Stepwise edits to a 63-residue minibinder against a bacterial toxin 27 domain-containing protein

The target is a bacterial toxin 27 domain-containing protein from Actinoplanes (the sequence may be one domain of it).
Target sequence: MTRTLRGIGDFGTVDVCAFVSGGEPDHETVAYLRSGTPFVWSTSLSPCLLCGRRTSTAVLTDGERYVWPESLIHYVGEHGVRLPVSLRGTPGPVDADRFAEGLLTTGEVTIDDDWWSAQRRDAVRHLPGCPRSPVRCSWQLPRNADIWVDGVWPGDVATMARLRRLFGAAWPFSELHARIADQPFRVAVNGDPVALNRESGLRDHLFYGAPGALLPVTTDV
Starting binder: MKELEIIIKQGKRILRVRMIKMPDHYILLVEEDGELIKAVKIPPPKSYKSAVQVLLEVKKVLN

Co-folded model of the target and the binder:
């Protein structure tokens, strides 16, 4: 006999902003979700869309009805997400090894991910960080990109000194002056725009990406 | 470039699964104890990236 559980809480294809209620977080749902049994772990972590916080990487189950990413606990508890299902009480204990065997080997367990996709709806408004929001947030910046400099005044010795300290202490100032005359110029391969966003004063001169498509390191949030 | 990796435990057995994006398909790699035991070309999954989606593709491949 096959048990079918619903996958819930994947905000990659479902707009999380449509589920934010603005009221007090649903603490009963948080307690339920926290009580799930982990059975799969991801080493590739997608940070929270709404705040950039990195959460635990587990996938949890109640063994009977639902499977959810552990990040859903964060969305419900920290962002006031309200699920289209009622989760109350505490799940019974689940043998994670037997559950995984039922799913992958014996076929006793299957997961329906189409139900969750069918719950998508249009948001009334889009929060900062939501993909449809015009507000650029620091946690949306890539962790690895080419870094470029633009907009430095030729006489701004303080900014040049900061650039040398941060990207290349070996640059002679004459080379830096020449590069500033030919802005934008690349200062790093595989740089970290998230870290550079914290460089107050300097970040307004920093960009990432490729020529003709540079994006500012500075964000609205 | 974009890659999703999950760890699945089945008792003492540990599976490491990677889903690697290619221009027009994905490659699913299943390793056990550092040894590649399955490598399969798959069509793009329905959702962009989630551990559940990788898990569902692994289920199809291991059947």
């Amino acid at each position: 006999m096959t048990r079918t559980l619903r996958g819930i809480g994947d905000f990659g294809t479902v707009d999380v902003c449509a589920f934010v209620s603005g009221g007090e977080p649903d603490h009963e749902t948080v307690a339920y979700l926290r009580s799930g049994t982990p059975f799969v772990w991801s080493t590739s972590l997608s940070p929270c869309l709404l705040c950039g916080r990195r959460t635990s990487t587990a996938v949890l189950t109640d063994g009977e009805r639902y499977v959810w990413p552990e990040s859903l606990i964060h969305y419900v508890g920290e962002h006031g997400v309200r699920l289209p299902v009622s989760l109350r009480g505490t799940p019974g204990p689940v043998d994670a090894d037997r559950f995984a065997e039922g799913l992958l080997t014996t076929g006793e367990v299957t997961i329906d991910d189409d139900w969750w996709s069918a719950q998508r709806r249009d948001a009334v408004r889009h929060l900062p960080g939501c993909p449809r929001s015009p507000v650029r947030c620091s946690w949306q910046l890539p962790r690895n990109a080419d870094i470029w400099v633009d907009g430095v005044w030729p006489g701004d010795v303080a900014t040049m000194a900061r650039l040398r300290r941060l990207f290349g202490a070996a640059w002679p100032f004459s080379e830096l002056h020449a590069r500033i005359a030919d802005q934008p110029f690349r200062v790093a391969v595989n740089g970290d725009p998230v870290a550079l966003n914290r460089e107050s004063g300097l970040r307004d001169h920093l960009f990432y990406g490729a020529p003709g498509a540079l994006l500012p390191v500075t964000t609205d949030v | 470039m974009k890659e999703l990796e999950i760890i699945i435990k089945q008792g003492k057995r540990i599976l490491r699964v990677r889903m690697i994006k290619m221009p027009d398909h994905y490659i699913l790699l299943v390793e056990e104890d550092g040894e590649l035991i399955k490598a399969v070309k798959i069509p793009p999954p329905k959702s962009y990236k989630s551990a559940v989606q990788v898990l569902l593709e692994v289920k199809k491949v291991l059947n």
The structures here are computed models, and whether an edit strengthened, weakened or preserved binding was also judged by computation, never measured.

1. The first step paired E to T at position 5 with K to V at position 9, both on the binder's first strand. The double variant is predicted to be affinity-lowering, so the starting design stayed the parent. The edits removed one negative and one positive charge and put a beta-branched residue at each site. Neither the parent nor the variant gave a pose reliable enough to read contacts from, so the structures can't say why the result dropped, or which edit mattered.

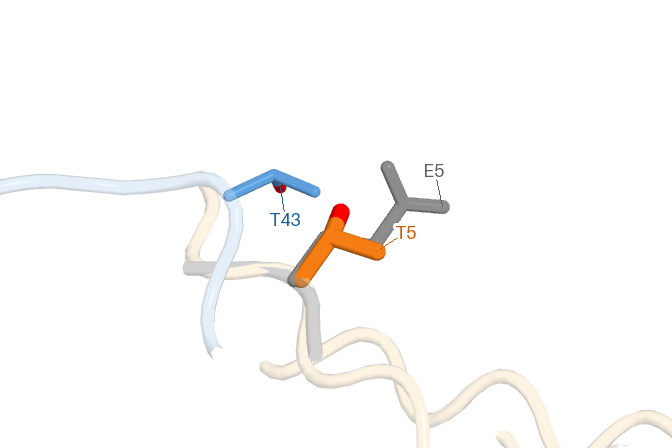
Close-up of E to T at position 5, with the old binder laid onto the new pose: old side chain gray, new one orange, target residue T43 blue. Only one of the repeated predictions is pictured each time, with dashes for its possible hydrogen bonds; the text goes by what most predictions agree on, which may be fewer bonds.

2. Next came E to Q at position 5 with Q to L at position 10, again on the first strand. Here's my read on the pair: probably a loss in predicted affinity, and it was not kept. Q at position 5 is close in size to E but carries no charge, while L at position 10 swaps a polar side chain for a greasy one. The binding pose was still unsettled on both sides of the comparison, so the contacts offer no explanation.

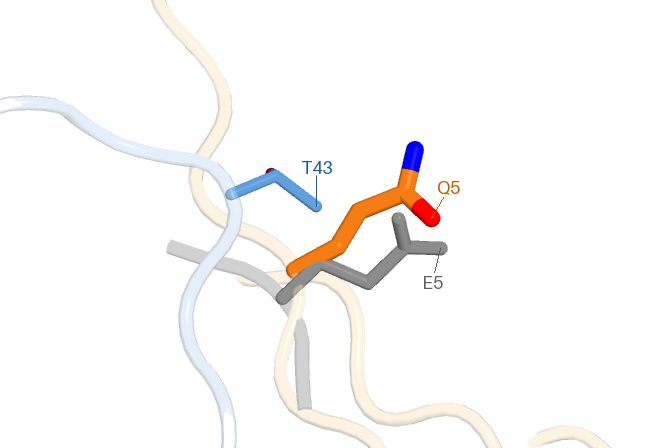
Close-up of E to Q at position 5, with the old binder laid onto the new pose and target residue T43 drawn.

3. This step was a single edit, L to I at position 62, near the end of the binder's helix. In simulations of the complex, the variant is predicted to bind less favorably than the parent, which stayed unchanged. L and I are equally greasy and have the same number of atoms; only the branching differs. With no dependable pose before or after, I can't tie the loss to any particular contact.

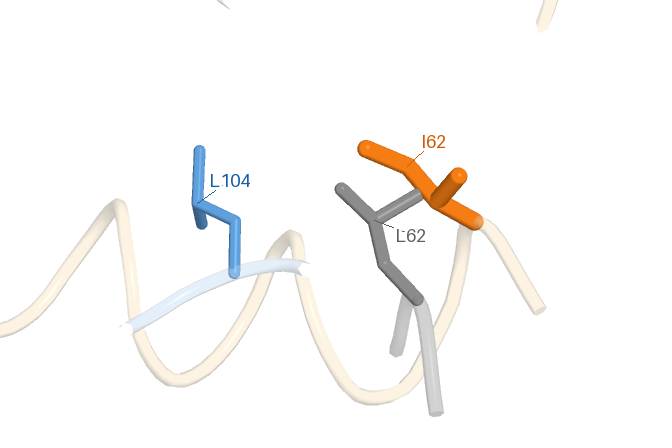
Close-up of L to I at position 62, with target residue L104 drawn.

4. Two edits went in together: I to K at position 7 on the first strand, and Q to R at position 53 on the helix. Relative to the parent, the pair is predicted to bind worse, and it was dropped. Both edits add positive charge, and the one at position 7 also gives up a hydrophobic side chain. The models still didn't settle on a binding mode, so the two effects can't be separated or explained from contacts.

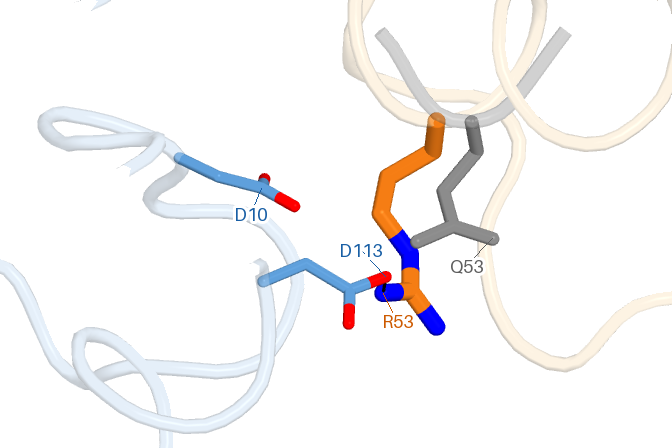
Close-up of Q to R at position 53, with target residues D10 and D113 drawn.

5. L to Q at position 4, on the first strand, was combined with A to P at position 51, at the start of the helix. The double variant is predicted to be strongly affinity-enhancing, a large improvement, and it became the parent. It also came with a pose clear enough to read. Q4 only grazed the target's S42, S44 and S46, while P51 sat against the target's V59. A polar residue beside serines and a nonpolar one against a valine are both sensible matches, but nothing here separates the two contributions.

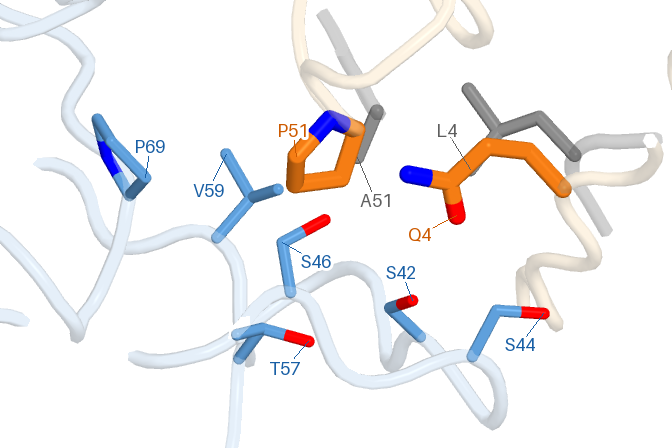
Close-up of L to Q at position 4 and A to P at position 51, with target residues S42, S44, S46, T57, V59 and P69 drawn.

6. I to V at position 8 changed the first strand by a single methylene. My read: probably a loss in predicted affinity, so the parent kept its I. In the parent, I8 packed against the target's V40 and L104; V8 kept L104 but lost V40. The binder's L55 picked up a contact with L104, yet a backbone hydrogen bond from E5 to S44 and a salt bridge from K46 to D113 disappeared. The likely reason is that V is a little too short to fill this greasy spot.

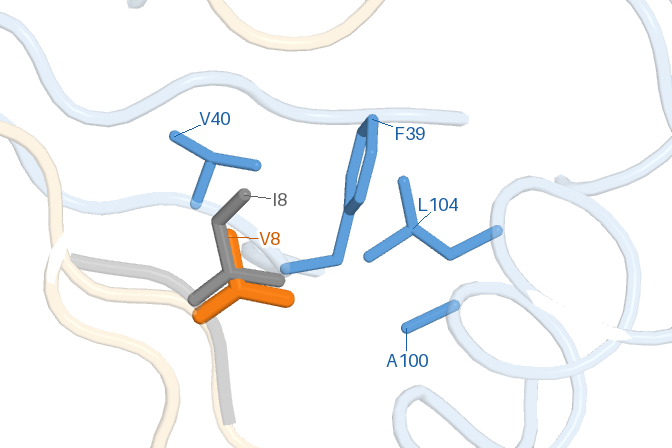
Close-up of I to V at position 8, with target residues F39, V40, A100 and L104 drawn.

7. E to S at position 5 came back to the first strand, this time with a readable pose. In the modelled complex, the variant is predicted to bind less favorably than the parent, and it was set aside. E5 had packed on the target's T43 and hydrogen-bonded to it, with its backbone also reaching S42, T43 and S44. S5 kept the bonding to T43 but lost the packing and the backbone bonds to S42 and S44. K46 also lost its salt bridge with D113. The smaller side chain probably covers T43 less well.

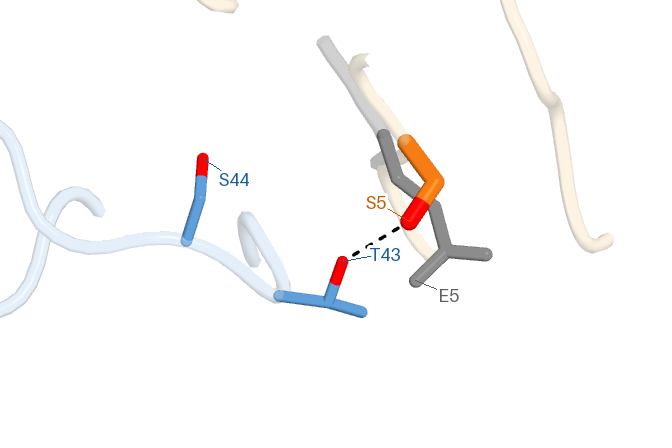
Close-up of E to S at position 5, with target residues T43 and S44 drawn.

8. S to H at position 47, in the loop before the helix, was joined by L to M at position 55 on the helix. Relative to the parent, the pair is predicted to bind worse, and it was not carried forward. S47 had lightly touched the target's D10, G12 and T13; H47 held no steady contact. M55 kept F39, V40 and L103 and added A100 and L104, but I8 lost V40 and E5 lost its backbone bond to S44. The net count doesn't clearly explain the drop, and the edits weren't tested apart.

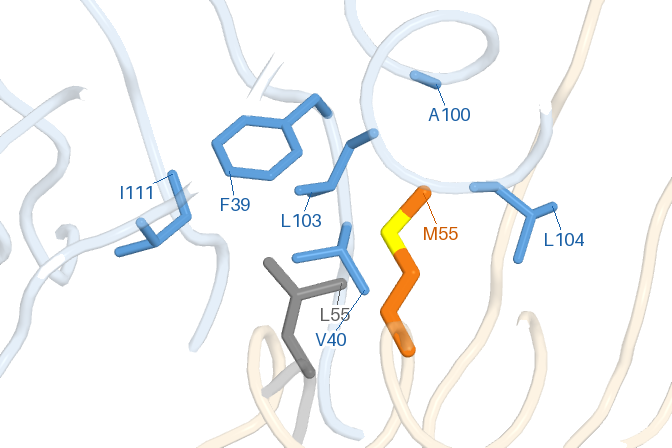
Close-up of L to M at position 55, with target residues F39, V40, A100, L103, L104 and I111 drawn.

9. I to D at position 8 on the first strand was paired with V to I at position 58 on the helix. The double variant is predicted to be strongly affinity-lowering, and it was rejected. I8 had sat on V40 and L104, and V58 had brushed L104. With both edits in, the model no longer gave a trustworthy binding pose. A plausible reason is that D puts a negative charge where the target offers hydrophobic side chains, though V58I was present too.

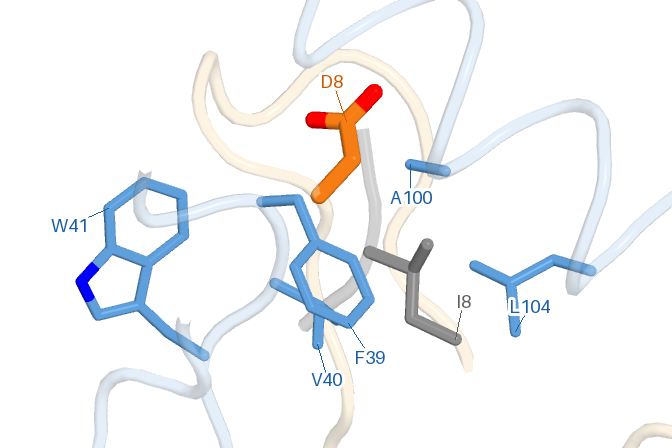
Close-up of I to D at position 8, with target residues F39, V40, W41, A100 and L104 drawn.

10. I to F at position 6 put an aromatic ring on the first strand. My read: probably a loss in predicted affinity, and the parent stood. F6 still packed on the target's V40 and S42, just as I6 had. The differences were elsewhere: K46 lost its salt bridges with D113 and D114, and V52 lost its packing on V59. Perhaps the bulkier ring fits less comfortably and shifts the binder slightly, but that is only a guess.

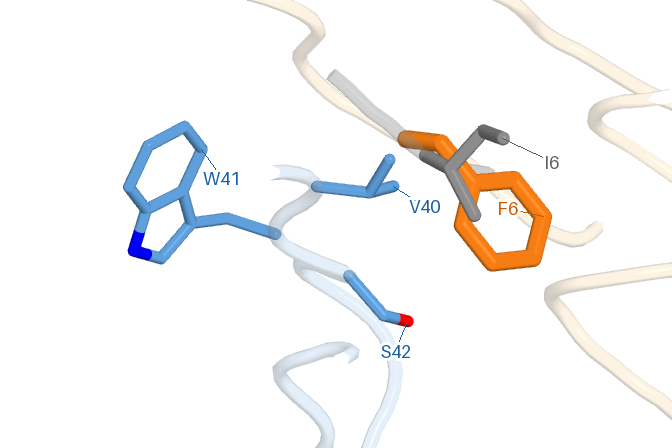
Close-up of I to F at position 6, with target residues V40, W41 and S42 drawn.

11. R to K at position 13 on the second strand was combined with K to N at position 59 on the helix. In the modelled complex, the pair is predicted to bind more favorably than the parent, so both edits were carried forward. K13 grazed T105 much as R13 had. At 59, the K side chain had bonded to the backbone of L103 and V109; N bonded to the backbone of L103 and I111 and still packed on L103, though it lost T110. K49 also gained contacts with G12 and S46. N, being short and polar, may suit this exposed backbone, but the edits were not isolated.

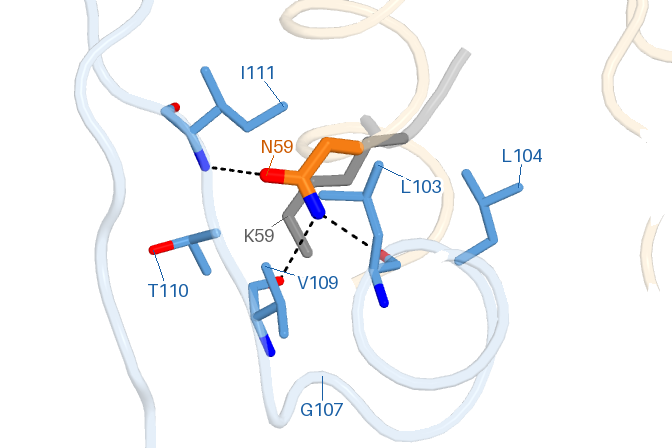
Close-up of K to N at position 59, with target residues L103, L104, G107, V109, T110 and I111 drawn.

12. I to V at position 7 on the first strand came with L to E at position 56 on the helix. Relative to the parent, the pair is predicted to bind far worse, and it was discarded. I7 had paired backbone to backbone with the target's W41 and packed on T43, while L56 had packed on I111, D112 and D113. The variant gave no reliable pose. E56 would bring negative charge toward two aspartates, a likely source of repulsion, though I7V can't be cleared of blame.

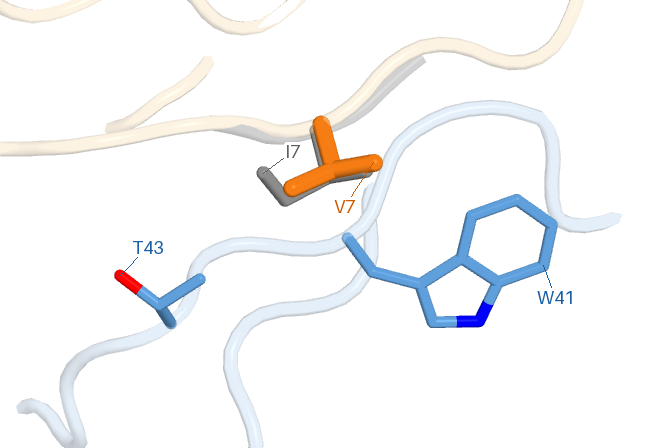
Close-up of I to V at position 7, with target residues W41 and T43 drawn.

13. L to F at position 15 was a single edit on the second strand. The variant is predicted to be affinity-enhancing, and it became the parent. L15 had only brushed the target's L104, whereas F15 packed against it, and V58 on the helix settled onto L104 as well. The larger aromatic side chain probably covers more of that leucine.

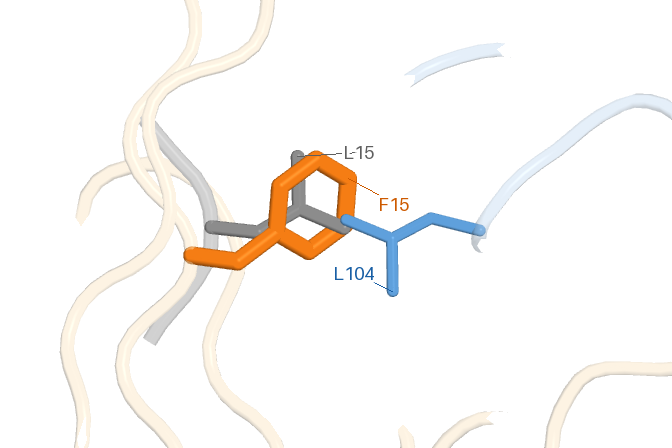
Close-up of L to F at position 15, with target residue L104 drawn.

14. Y to F at position 48, in the loop, was paired with V to A at position 58 on the helix. My read: probably a gain in predicted affinity, and both edits were kept. The contacts don't account for it. Position 48 had no steady contact with the target before or after, and A58 gave up the packing on L104 that V58 had made. Whatever helped isn't visible at the interface, and the two edits can't be told apart.

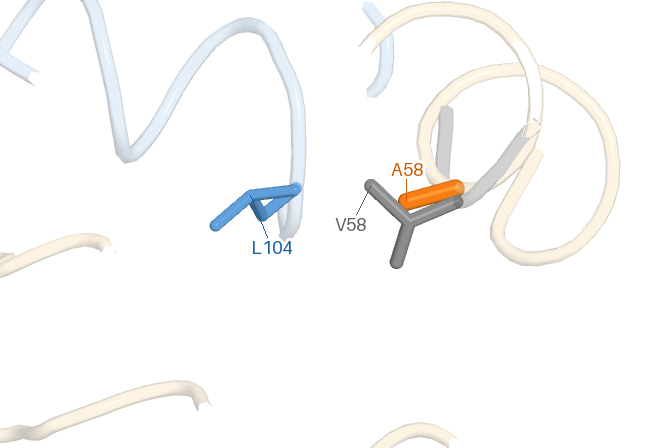
Close-up of V to A at position 58, with target residue L104 drawn.

15. V to E at position 52 and Q to R at position 53 changed neighboring residues on the helix. In the modelled complex, the pair is predicted to bind much less favorably than the parent, which was retained. V52 had packed on the target's V59, V67, W68 and P69; E52 only grazed G9, D10 and P69. R53 did form a salt bridge with D113, but that didn't make up the difference. Most likely, a charged side chain is a poor match for that hydrophobic patch.

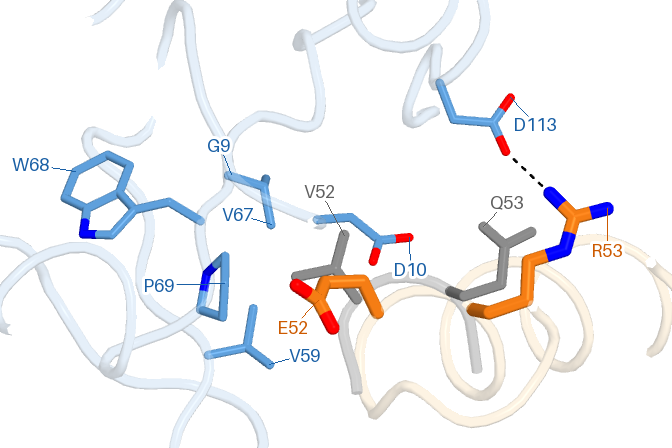
Close-up of V to E at position 52 and Q to R at position 53, with target residues G9, D10, V59, V67, W68, P69 and D113 drawn.

The best design overall is the parent left standing after step 14. It carries L4Q, R13K, L15F, Y48F, A51P, V58A and K59N, and is predicted to bind far better than the start.
Final binder: MKEQEIIIKQGKKIFRVRMIKMPDHYILLVEEDGELIKAVKIPPPKSFKSPVQVLLEANKVLN

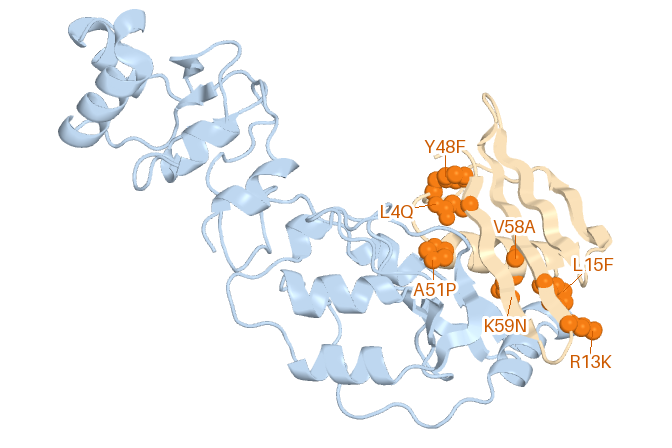
The whole final complex, with the target pale blue, the binder pale orange, and the side chains that differ from the start shown as orange spheres.

What does this target want from a binder? The predictions favor a first strand that pairs with the target's W41 and T43, with E at position 5 and I at positions 6 and 8. I8 and L55 supply hydrophobic bulk around V40 and L104, and F15 adds an aromatic ring on L104. On the helix, position 52 should stay hydrophobic for V59, V67, W68 and P69, and L56 suits I111 and its neighbors. L is also favored over I at position 62, and N at 59 can bond to exposed target backbone. K46 suits the acidic D113 and D114.

Avoid shrinking or charging position 8, and be wary of acidic residues at 52 and 56, although those charge swaps were all tested alongside other edits. The benefits of P51, N59 and A58 likewise came in pairs, so treat them as promising rather than proven.